# Substitutions in a minibinder against a hemerythrin-like protein

The site is a helical surface on a hemerythrin-like domain-containing protein from a Rhodospirillaceae bacterium. It is rich in carboxylates, with arginines, histidines and a small nonpolar patch among them. The chemical problem for a 63-residue minibinder is to repay the cost of stripping water from so polar a surface.

Target sequence: MDWRKEYSVGVDQFDIDHKTIFDMISRLEAASTNLSSPELQEELFETLMEYTDDHFEREEQFMREVGYAGLVEHHGLHAEVDEELHRLYRKFRDGDEGIARDVVEFLREWWFVHILQVDMAYNPTK

Starting binder: MRRREEERRRKEEELPRLLPRLVEALRREDFRAARRIEKEYRAVEPDGSGALFRRAAEELRRQ

Modelled complex:
């Protein structure tokens, strides 16, 4: 899924983060489709998880700084996806087939909904 | 099977230890600390960090 202007949350760093995350998801998809080595696919998966975690930390710090009242609830959404992503990662490391495809489908839908319905709420200028 | 019982007991012991710490981190809006606590619990219960958060958030609402 390519980034579009209507996905902008009005904070340049987070728009960059979101674009980067979609690019990482696409790289994992391409690696899986091209039957790249399990080691490369694992590296892409780990990088995606690490970047996502760093992004959530930056986003939550911003929400705290602007006094966003929904911060605890929003952290809960981040914790929930982190749990599911780690569950999928363990299955991937166990050698289960189709996990990279499952991750890609899950994350694209999750990020699309999260950006458009949840992340738009924390910027007071939108 | 003794190893399995010890692992289960350790998991049961970690929840009461970590839950109050997570409640306090959420109360203070210290989400960096909250994230570390959730990761610490995941090391013992890999699929439980979301449940830990939900319990902590519920406890915070009662306070």
């Amino acid at each position: 899924m390519d980034w579009r202007k209507e996905y902008s949350v009005g904070v340049d760093q987070f728009d960059i983060d979101h674009k980067t995350i979609f690019d990482m998801i696409s790289r994992l998809e391409a690696a899986s489709t091209n039957l790249s080595s399990p080691e490369l696919q694992e590296e892409l998966f780990e990088t995606l998880m690490e970047y996502t975690d760093d992004h959530f930390e930056r986003e939550e710090q911003f929400m705290r700084e602007v006094g966003y009242a929904g911060l605890v609830e929003h952290h809960g959404l981040h914790a929930e996806v982190d749990e599911e992503l780690h569950r999928l990662y363990r299955k991937f490391r166990d050698g289960d087939e189709g996990i990279a495809r499952d991750v890609v489908e899950f994350l694209r839908e999750w990020w699309f909904v999260h950006i458009l319905q949840v992340d738009m709420a924390y910027n007071p200028t939108k | 099977m003794r190893r399995r019982e010890e692992e289960r007991r350790r998991k049961e012991e970690e929840l009461p230890r970590l839950l109050p710490r997570l409640v306090e981190a959420l109360r203070r809006e210290d989400f960096r600390a909250a994230r570390r606590i959730e990761k610490e619990y995941r090391a013992v219960e890999p699929d439980g960090s979301g449940a830990l958060f939900r319990r902590a958030a519920e406890e915070l609402r009662r306070q």

All structures and binding effects here are model predictions, and experiments might show something different. Each step alters the binder and is compared with the parent sequence, the best design so far.

## Step 1: R42K

R42, in binder helix 2, forms a salt bridge with target D82 and rests against H86. The predicted effect of R42K on binding is detrimental, and the parent stays. The variant has no reliable bound position. Lysine keeps the charge, so arginine's broad, flat guanidinium group may matter.

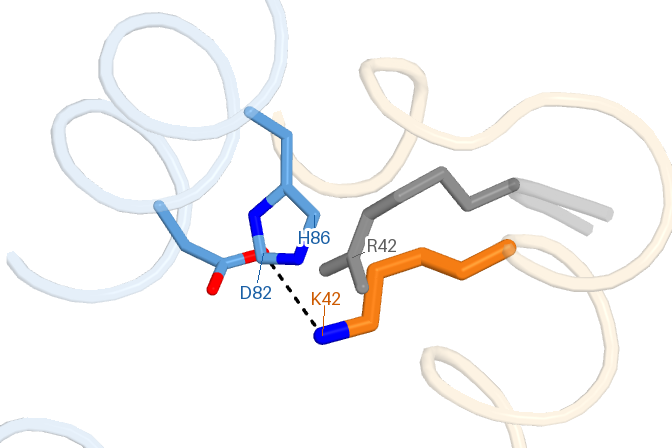
R42K beside target D82 and H86, with the old side chain gray, the new one orange and target residues blue. In every panel, a dashed line is a polar contact in that particular model; only those that persist from model to model count as bonds in the text.

## Step 2: E59I

E59, in binder helix 3, has no lasting contact with the target. The E59I variant is predicted to bind about as well as the parent and is not kept. Isoleucine also stays out of the interface, which probably explains the indifference.

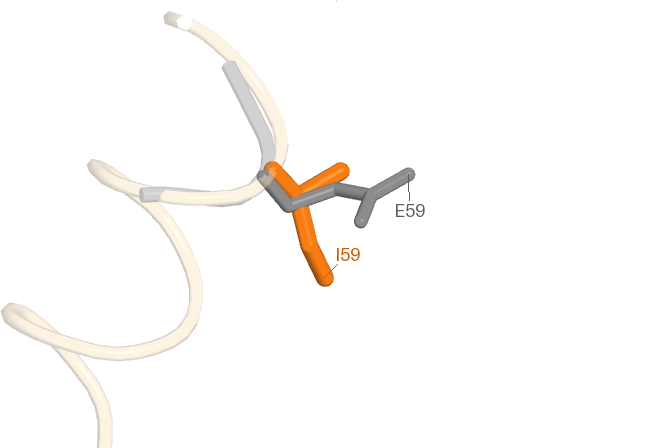
E59I, with no target residue near enough to draw.

## Step 3: R28V

R28, in binder helix 1, only grazes target R64. R28V spares predicted affinity, and the parent stays. Valine grazes R64 too, and binder R35 gains a hydrogen bond to the backbone of target D53. Position 28 seems peripheral.

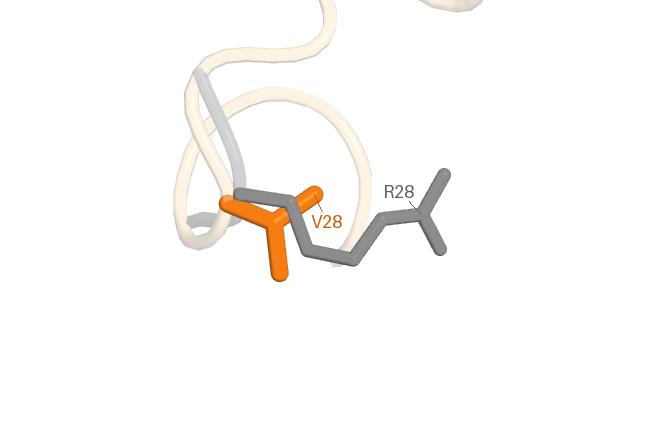
R28V, with no target residue within drawing range.

## Step 4: S49T

S49, in binder helix 3, lightly touches target E83. The computed effect of S49T is favorable, and the variant becomes the parent. Threonine brushes both A79 and E83. Its extra methyl may improve the fit, though such faint contacts hardly explain the gain.

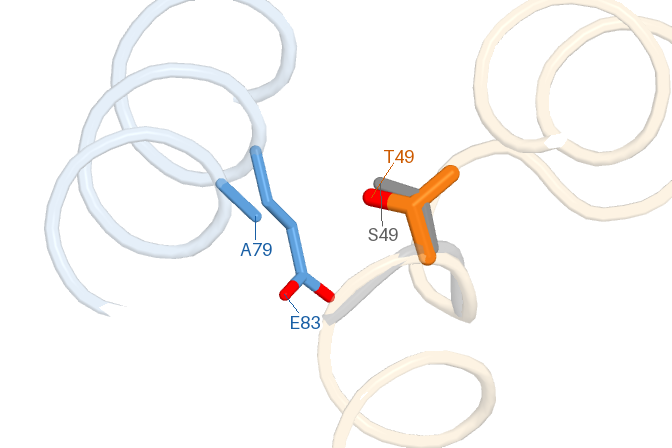
S49T near target A79 and E83.

## Step 5: R42E

Binder R42 still pairs with target D82 and lies against H86. The R42E variant is expected to bind less avidly than the parent and is dropped. Glutamate retains the H86 contact and adds a hydrogen bond to it, while binder G48 gains a backbone hydrogen bond to target E83. Placing a negative charge beside D82 probably outweighs both gains.

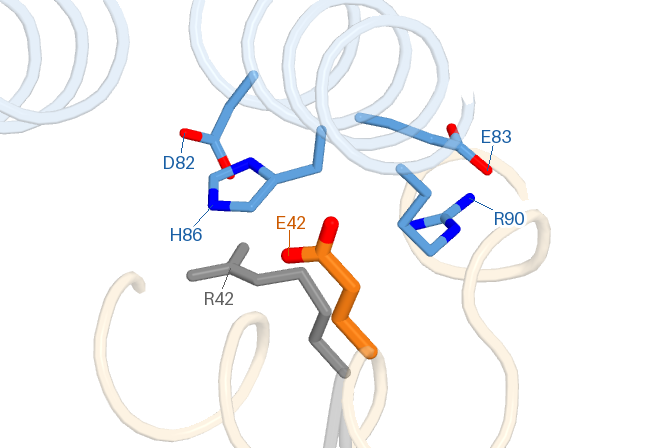
R42E among target D82, E83, H86 and R90.

## Step 6: D47G

D47, in the binder loop before helix 3, forms a salt bridge with target R90 but sits near the like-charged E83. D47G severely compromises predicted affinity and is discarded. Glycine only skims E83 and H86. Binder T49 gains hydrogen bonds to target D82 and the A79 backbone, and binder R35 reaches target H75. These apparently cannot replace the salt bridge, and glycine may also loosen the loop.

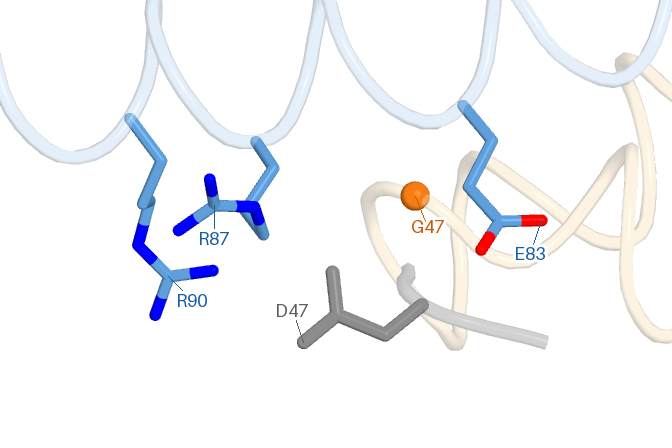
D47G with target E83, R87 and R90.

## Step 7: L26E, F31L and F53L

Binder L26, in helix 1, grazes target V72 and H75. Binder F31, in helix 2, lies against target E60, L71, V72 and H75, and binder F53, in helix 3, covers target V72, H75 and G76. The modelled effect of the three substitutions is strongly detrimental, so the parent stays. No dependable complex emerges. Shrinking two side chains and adding a charge may disrupt the nonpolar cluster, but their separate effects are unknown.

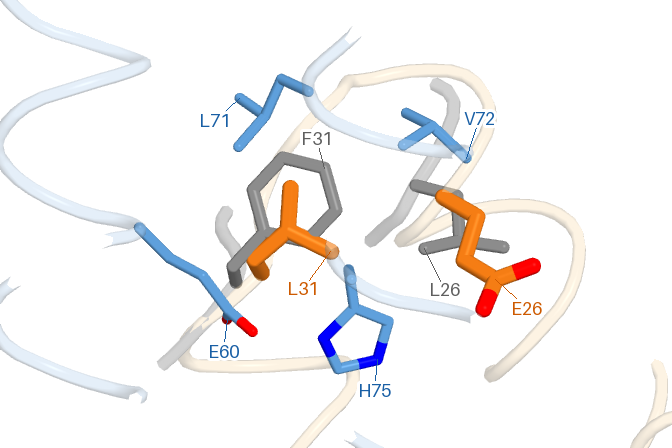
F31L and L26E with target E60, L71, V72 and H75.

## Step 8: L26Q

Binder L26 has only its light contact with target V72 and H75. The L26Q variant is predicted to bind far less avidly than the parent and is set aside. Glutamine makes no stable target contact, although binder R28 gains a backbone hydrogen bond to target R64. The lost contacts seem too small to explain this, so leucine may also support the binder's own fold.

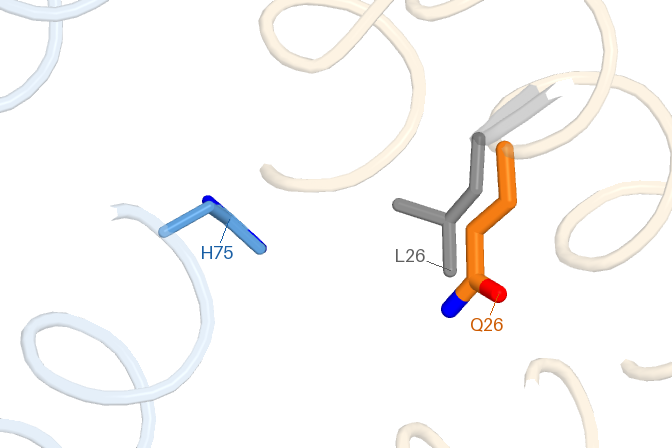
L26Q near target H75.

## Step 9: R35D

R35, in binder helix 2, forms a salt bridge with target D53 and lies along target E57. R35D sharply lowers predicted affinity and is not kept. The binder shifts, and aspartate hydrogen-bonds to target H75. Binder L26 gains contact with target V72, and binder E29 with target R64 and L71, but binder E38 loses H75 and binder K39 loses its salt bridge to D53. The acidic patch probably repels the new carboxylate.

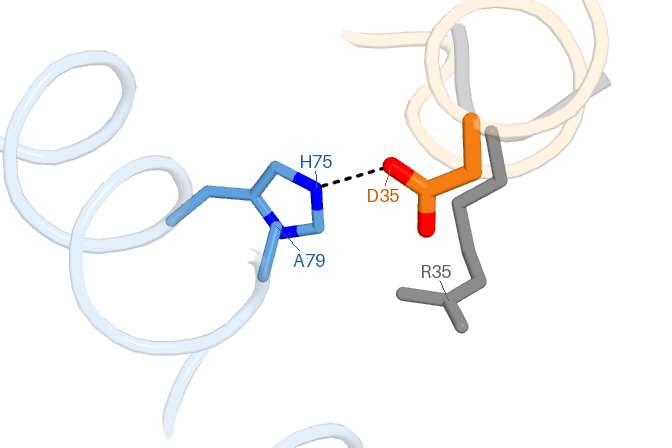
R35D with target H75 and A79, the old binder superposed on the new pose.

## Step 10: R42K

Lysine again replaces the binder arginine that spans target D82 and H86, now in the T49 parent. The predicted effect is strongly detrimental, and arginine stays. Lysine keeps the D82 salt bridge but not the H86 contact. Binder D47 and T49 make new contacts and D47 escapes target E83, while binder E29 loses its backbone hydrogen bond to target R64. Charge alone appears insufficient at position 42.

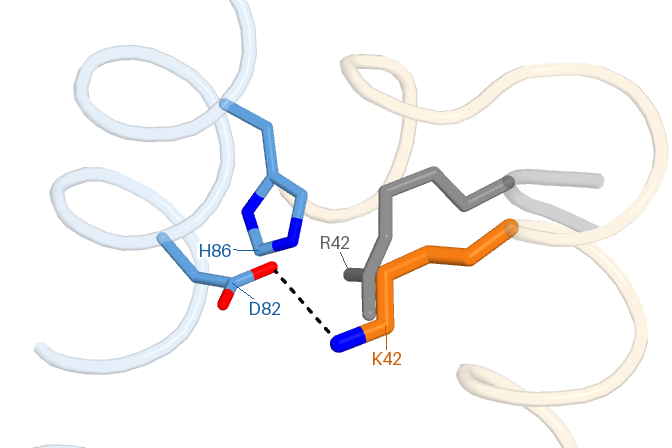
R42K in the T49 background, with target D82 and H86.

## Step 11: G50V

G50, in binder helix 3, hydrogen-bonds to target E83 through its backbone. The G50V variant is predicted to bind more avidly than the parent and replaces it. Valine keeps that bond and nestles against E80 and E83. Binder T49 gains backbone and side-chain hydrogen bonds to E83, and binder D47 no longer crowds that carboxylate. Valine probably fills space beside the glutamates' methylene groups and steadies the local geometry.

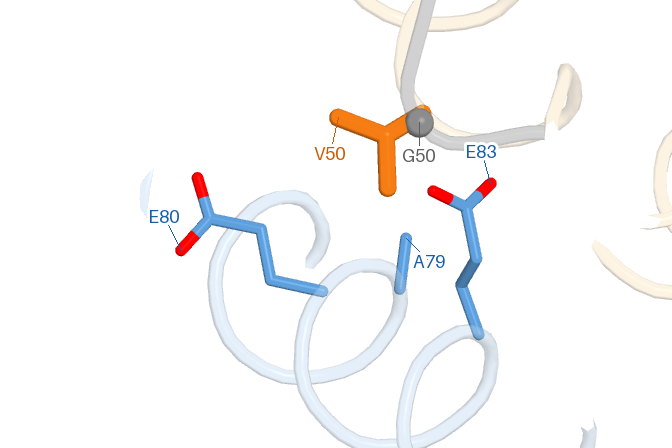
G50V with target A79, E80 and E83.

## Step 12: E38Y, P46W and T49D

Binder E38, in helix 2, lies against target H75 and hydrogen-bonds to it. Binder loop residue P46 rests on target R90, and binder T49 hydrogen-bonds to target E83. Together the substitutions severely compromise predicted affinity and are discarded. The model cannot place the variant with confidence. Added bulk or an aspartate facing E83 could be responsible, but no cause is isolated.

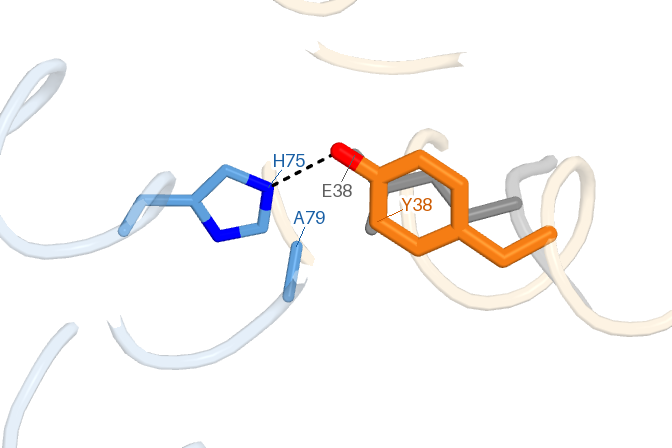
E38Y with target H75 and A79.

## Step 13: M1Q

M1, at the binder's N-terminus, makes no persistent target contact. The computed effect of M1Q is neutral, and the parent stays. Glutamine makes none either, as might be expected of a free chain end.

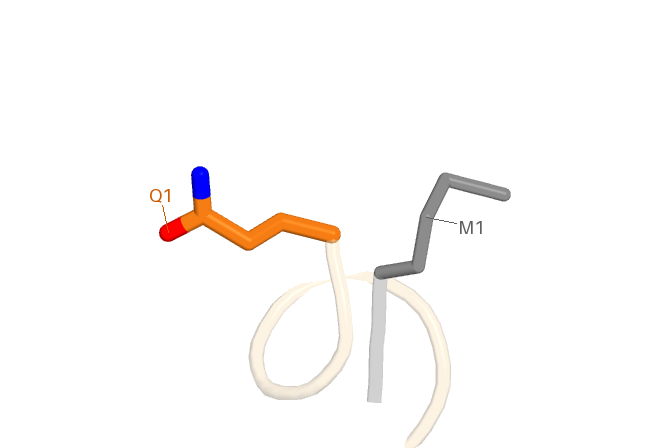
M1Q, with no target residue close enough to show.

## Step 14: R42T

Binder R42 continues to span target D82 and H86. The R42T variant is expected to bind less avidly than the parent and is dropped. Threonine holds neither partner, and binder T49 loses its side-chain hydrogen bond to target E83. Of the residues tried here, only arginine both complements D82 and reaches H86, which likely explains the preference.

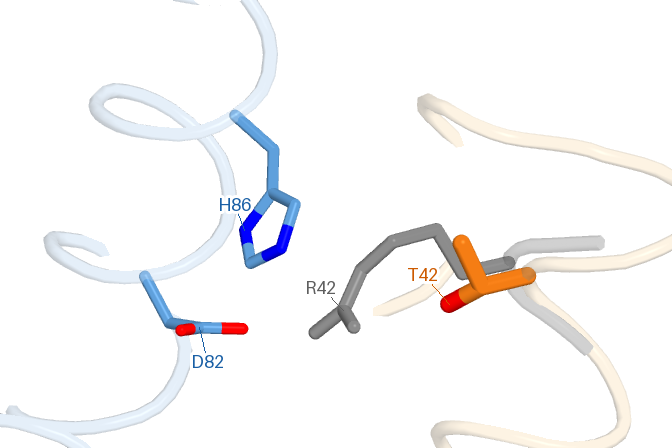
R42T with target D82 and H86.

## Step 15: F31M, P46K and A57Y

Binder F31 touches target E60, L71, V72 and H75, binder P46 rests on target R90, and binder A57, in helix 3, grazes target V72. The combination boosts predicted affinity and becomes the parent. Methionine keeps E60, L71 and H75, tyrosine settles against V72, and lysine maintains the R90 contact. Binder L26 also closes on target V72, and binder E29 on target L71. Better coverage of the nonpolar patch is a plausible reason, though no single substitution can be credited.

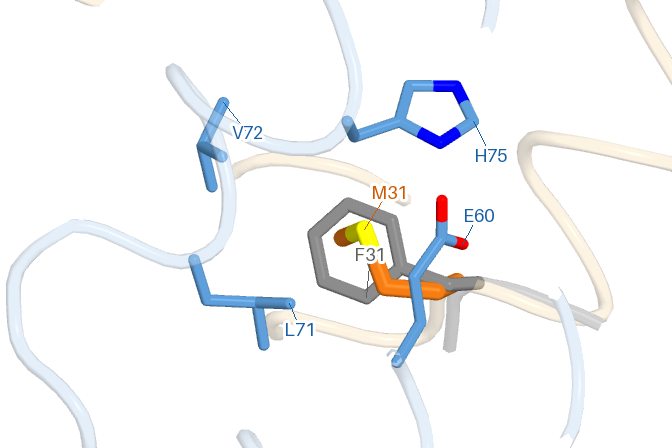
F31M with target E60, L71, V72 and H75.

## Step 16: M31K, A34Y and D47Y

Binder M31 contacts target E60, L71 and H75, binder A34 in helix 2 skims target H75, and binder D47 pairs with target R90. The modelled effect of this set is strongly detrimental, and the parent stays. No convincing bound arrangement appears. A buried charge, crowding near H75 and removal of the salt bridge are all possible causes.

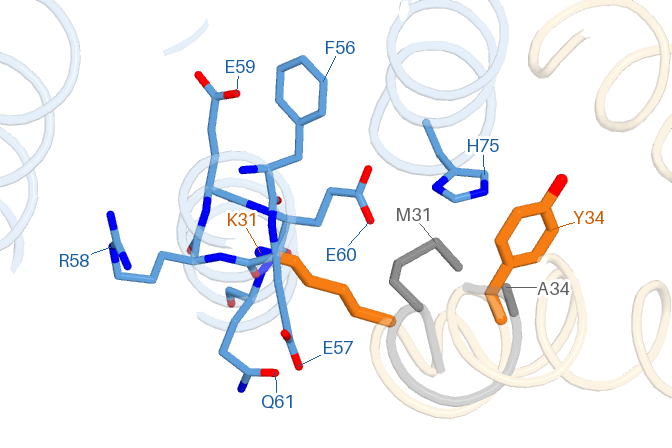
M31K and A34Y superposed on the earlier design's pose, with target F56 through Q61 and H75.

## Step 17: F53E

Binder F53 covers target V72, H75 and G76. The F53E variant is predicted to bind far less avidly than the parent and is discarded. Glutamate only brushes H75 and G76. Binder T49 loses a hydrogen bond to target E83, binder R54 loses its salt bridge to target E80, and binder D47 again crowds E83. A flat nonpolar ring probably suits the surface over G76 and anchors helix 3.

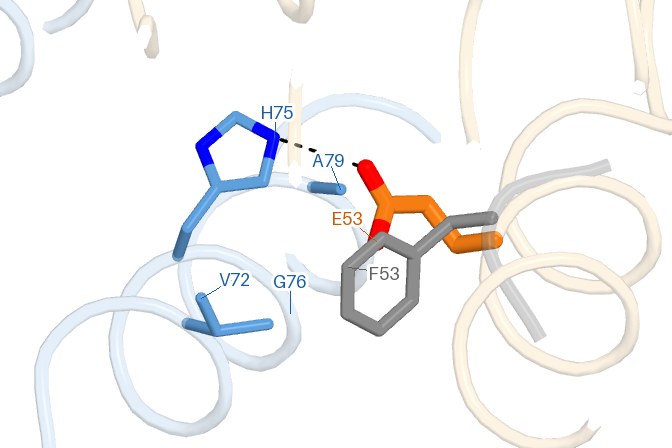
F53E with target V72, H75, G76 and A79.

## Step 18: R35A

Binder R35 engages target D53 through a salt bridge and a hydrogen bond to its backbone, and lies along target E57. R35A greatly reduces predicted affinity and is not kept. The variant has no well-defined docking position. Since alanine adds no repelling charge, this result and R35D together suggest that arginine's own contacts are needed.

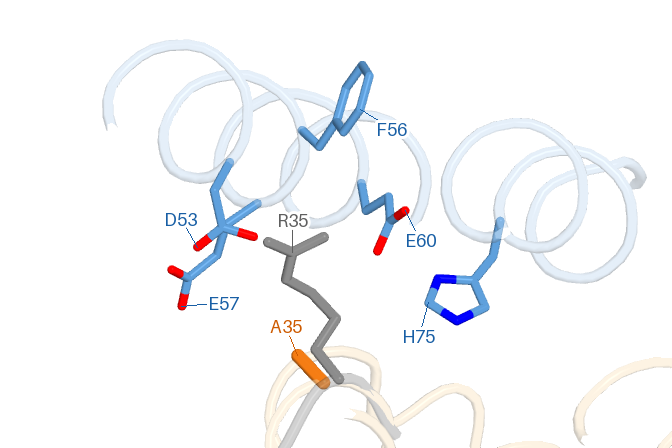
R35A superposed on the earlier design's pose, with target D53, F56, E57, E60 and H75.

## Step 19: E38V

Binder E38 lies against target H75 and hydrogen-bonds to it. The predicted effect of E38V is strongly detrimental, so the parent stays. Valine has no sustained target contact, probably because it is short and cannot hydrogen-bond through its side chain.

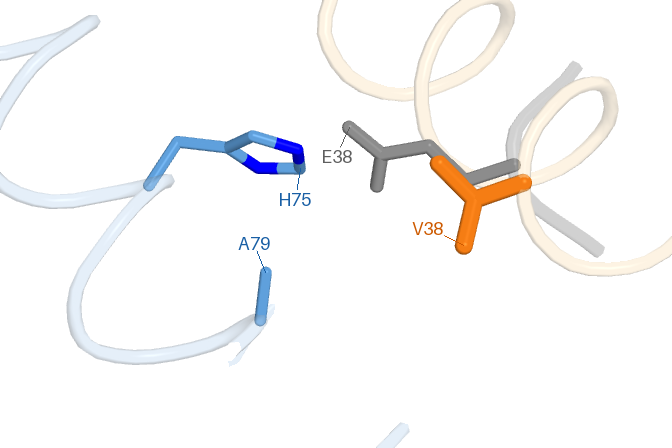
E38V with target H75 and A79.

## The resulting design

The best design comes from step 15 and carries F31M, P46K, S49T, G50V and A57Y. It is predicted to bind far better than the starting binder, and its interface is modelled with confidence.

Final binder: MRRREEERRRKEEELPRLLPRLVEALRREDMRAARRIEKEYRAVEKDGTVALFRRAYEELRRQ

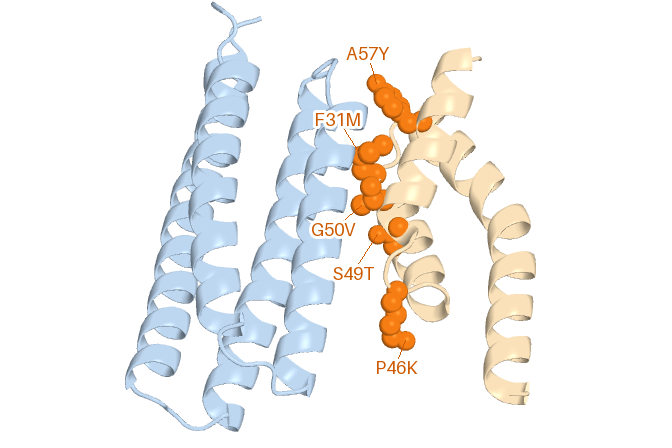
The final complex, with the target pale blue, the binder pale orange and side chains that differ from the start as orange spheres.

## What this target asks of a binder

The predictions favor a nonpolar center surrounded by matched polar contacts. Binder L26, M31, F53 and Y57 cover the patch around target L71, V72, H75 and G76, although M31 and Y57 are tested only together and with K46. Beside target E83, the predictions favor threonine at binder position 49 and valine at 50.

Around this center, they favor arginine at binder position 35 for target D53 and E57, and at 42 for target D82 and H86. They also favor binder E38 against target H75 and binder D47 against target R90. Binder E29, R32, K39 and R54 add salt bridges to target R64, E57, D53 and E80, respectively, but are never varied. Binder positions 1, 28 and 59 tolerate the substitutions tried.

The predictions argue against polar side chains at binder positions 26 and 53, acids at 35 and 42, and shortening the side chains at 35, 38, 42 or 47. Even lysine, with the same charge, is a poor predicted replacement for binder R42.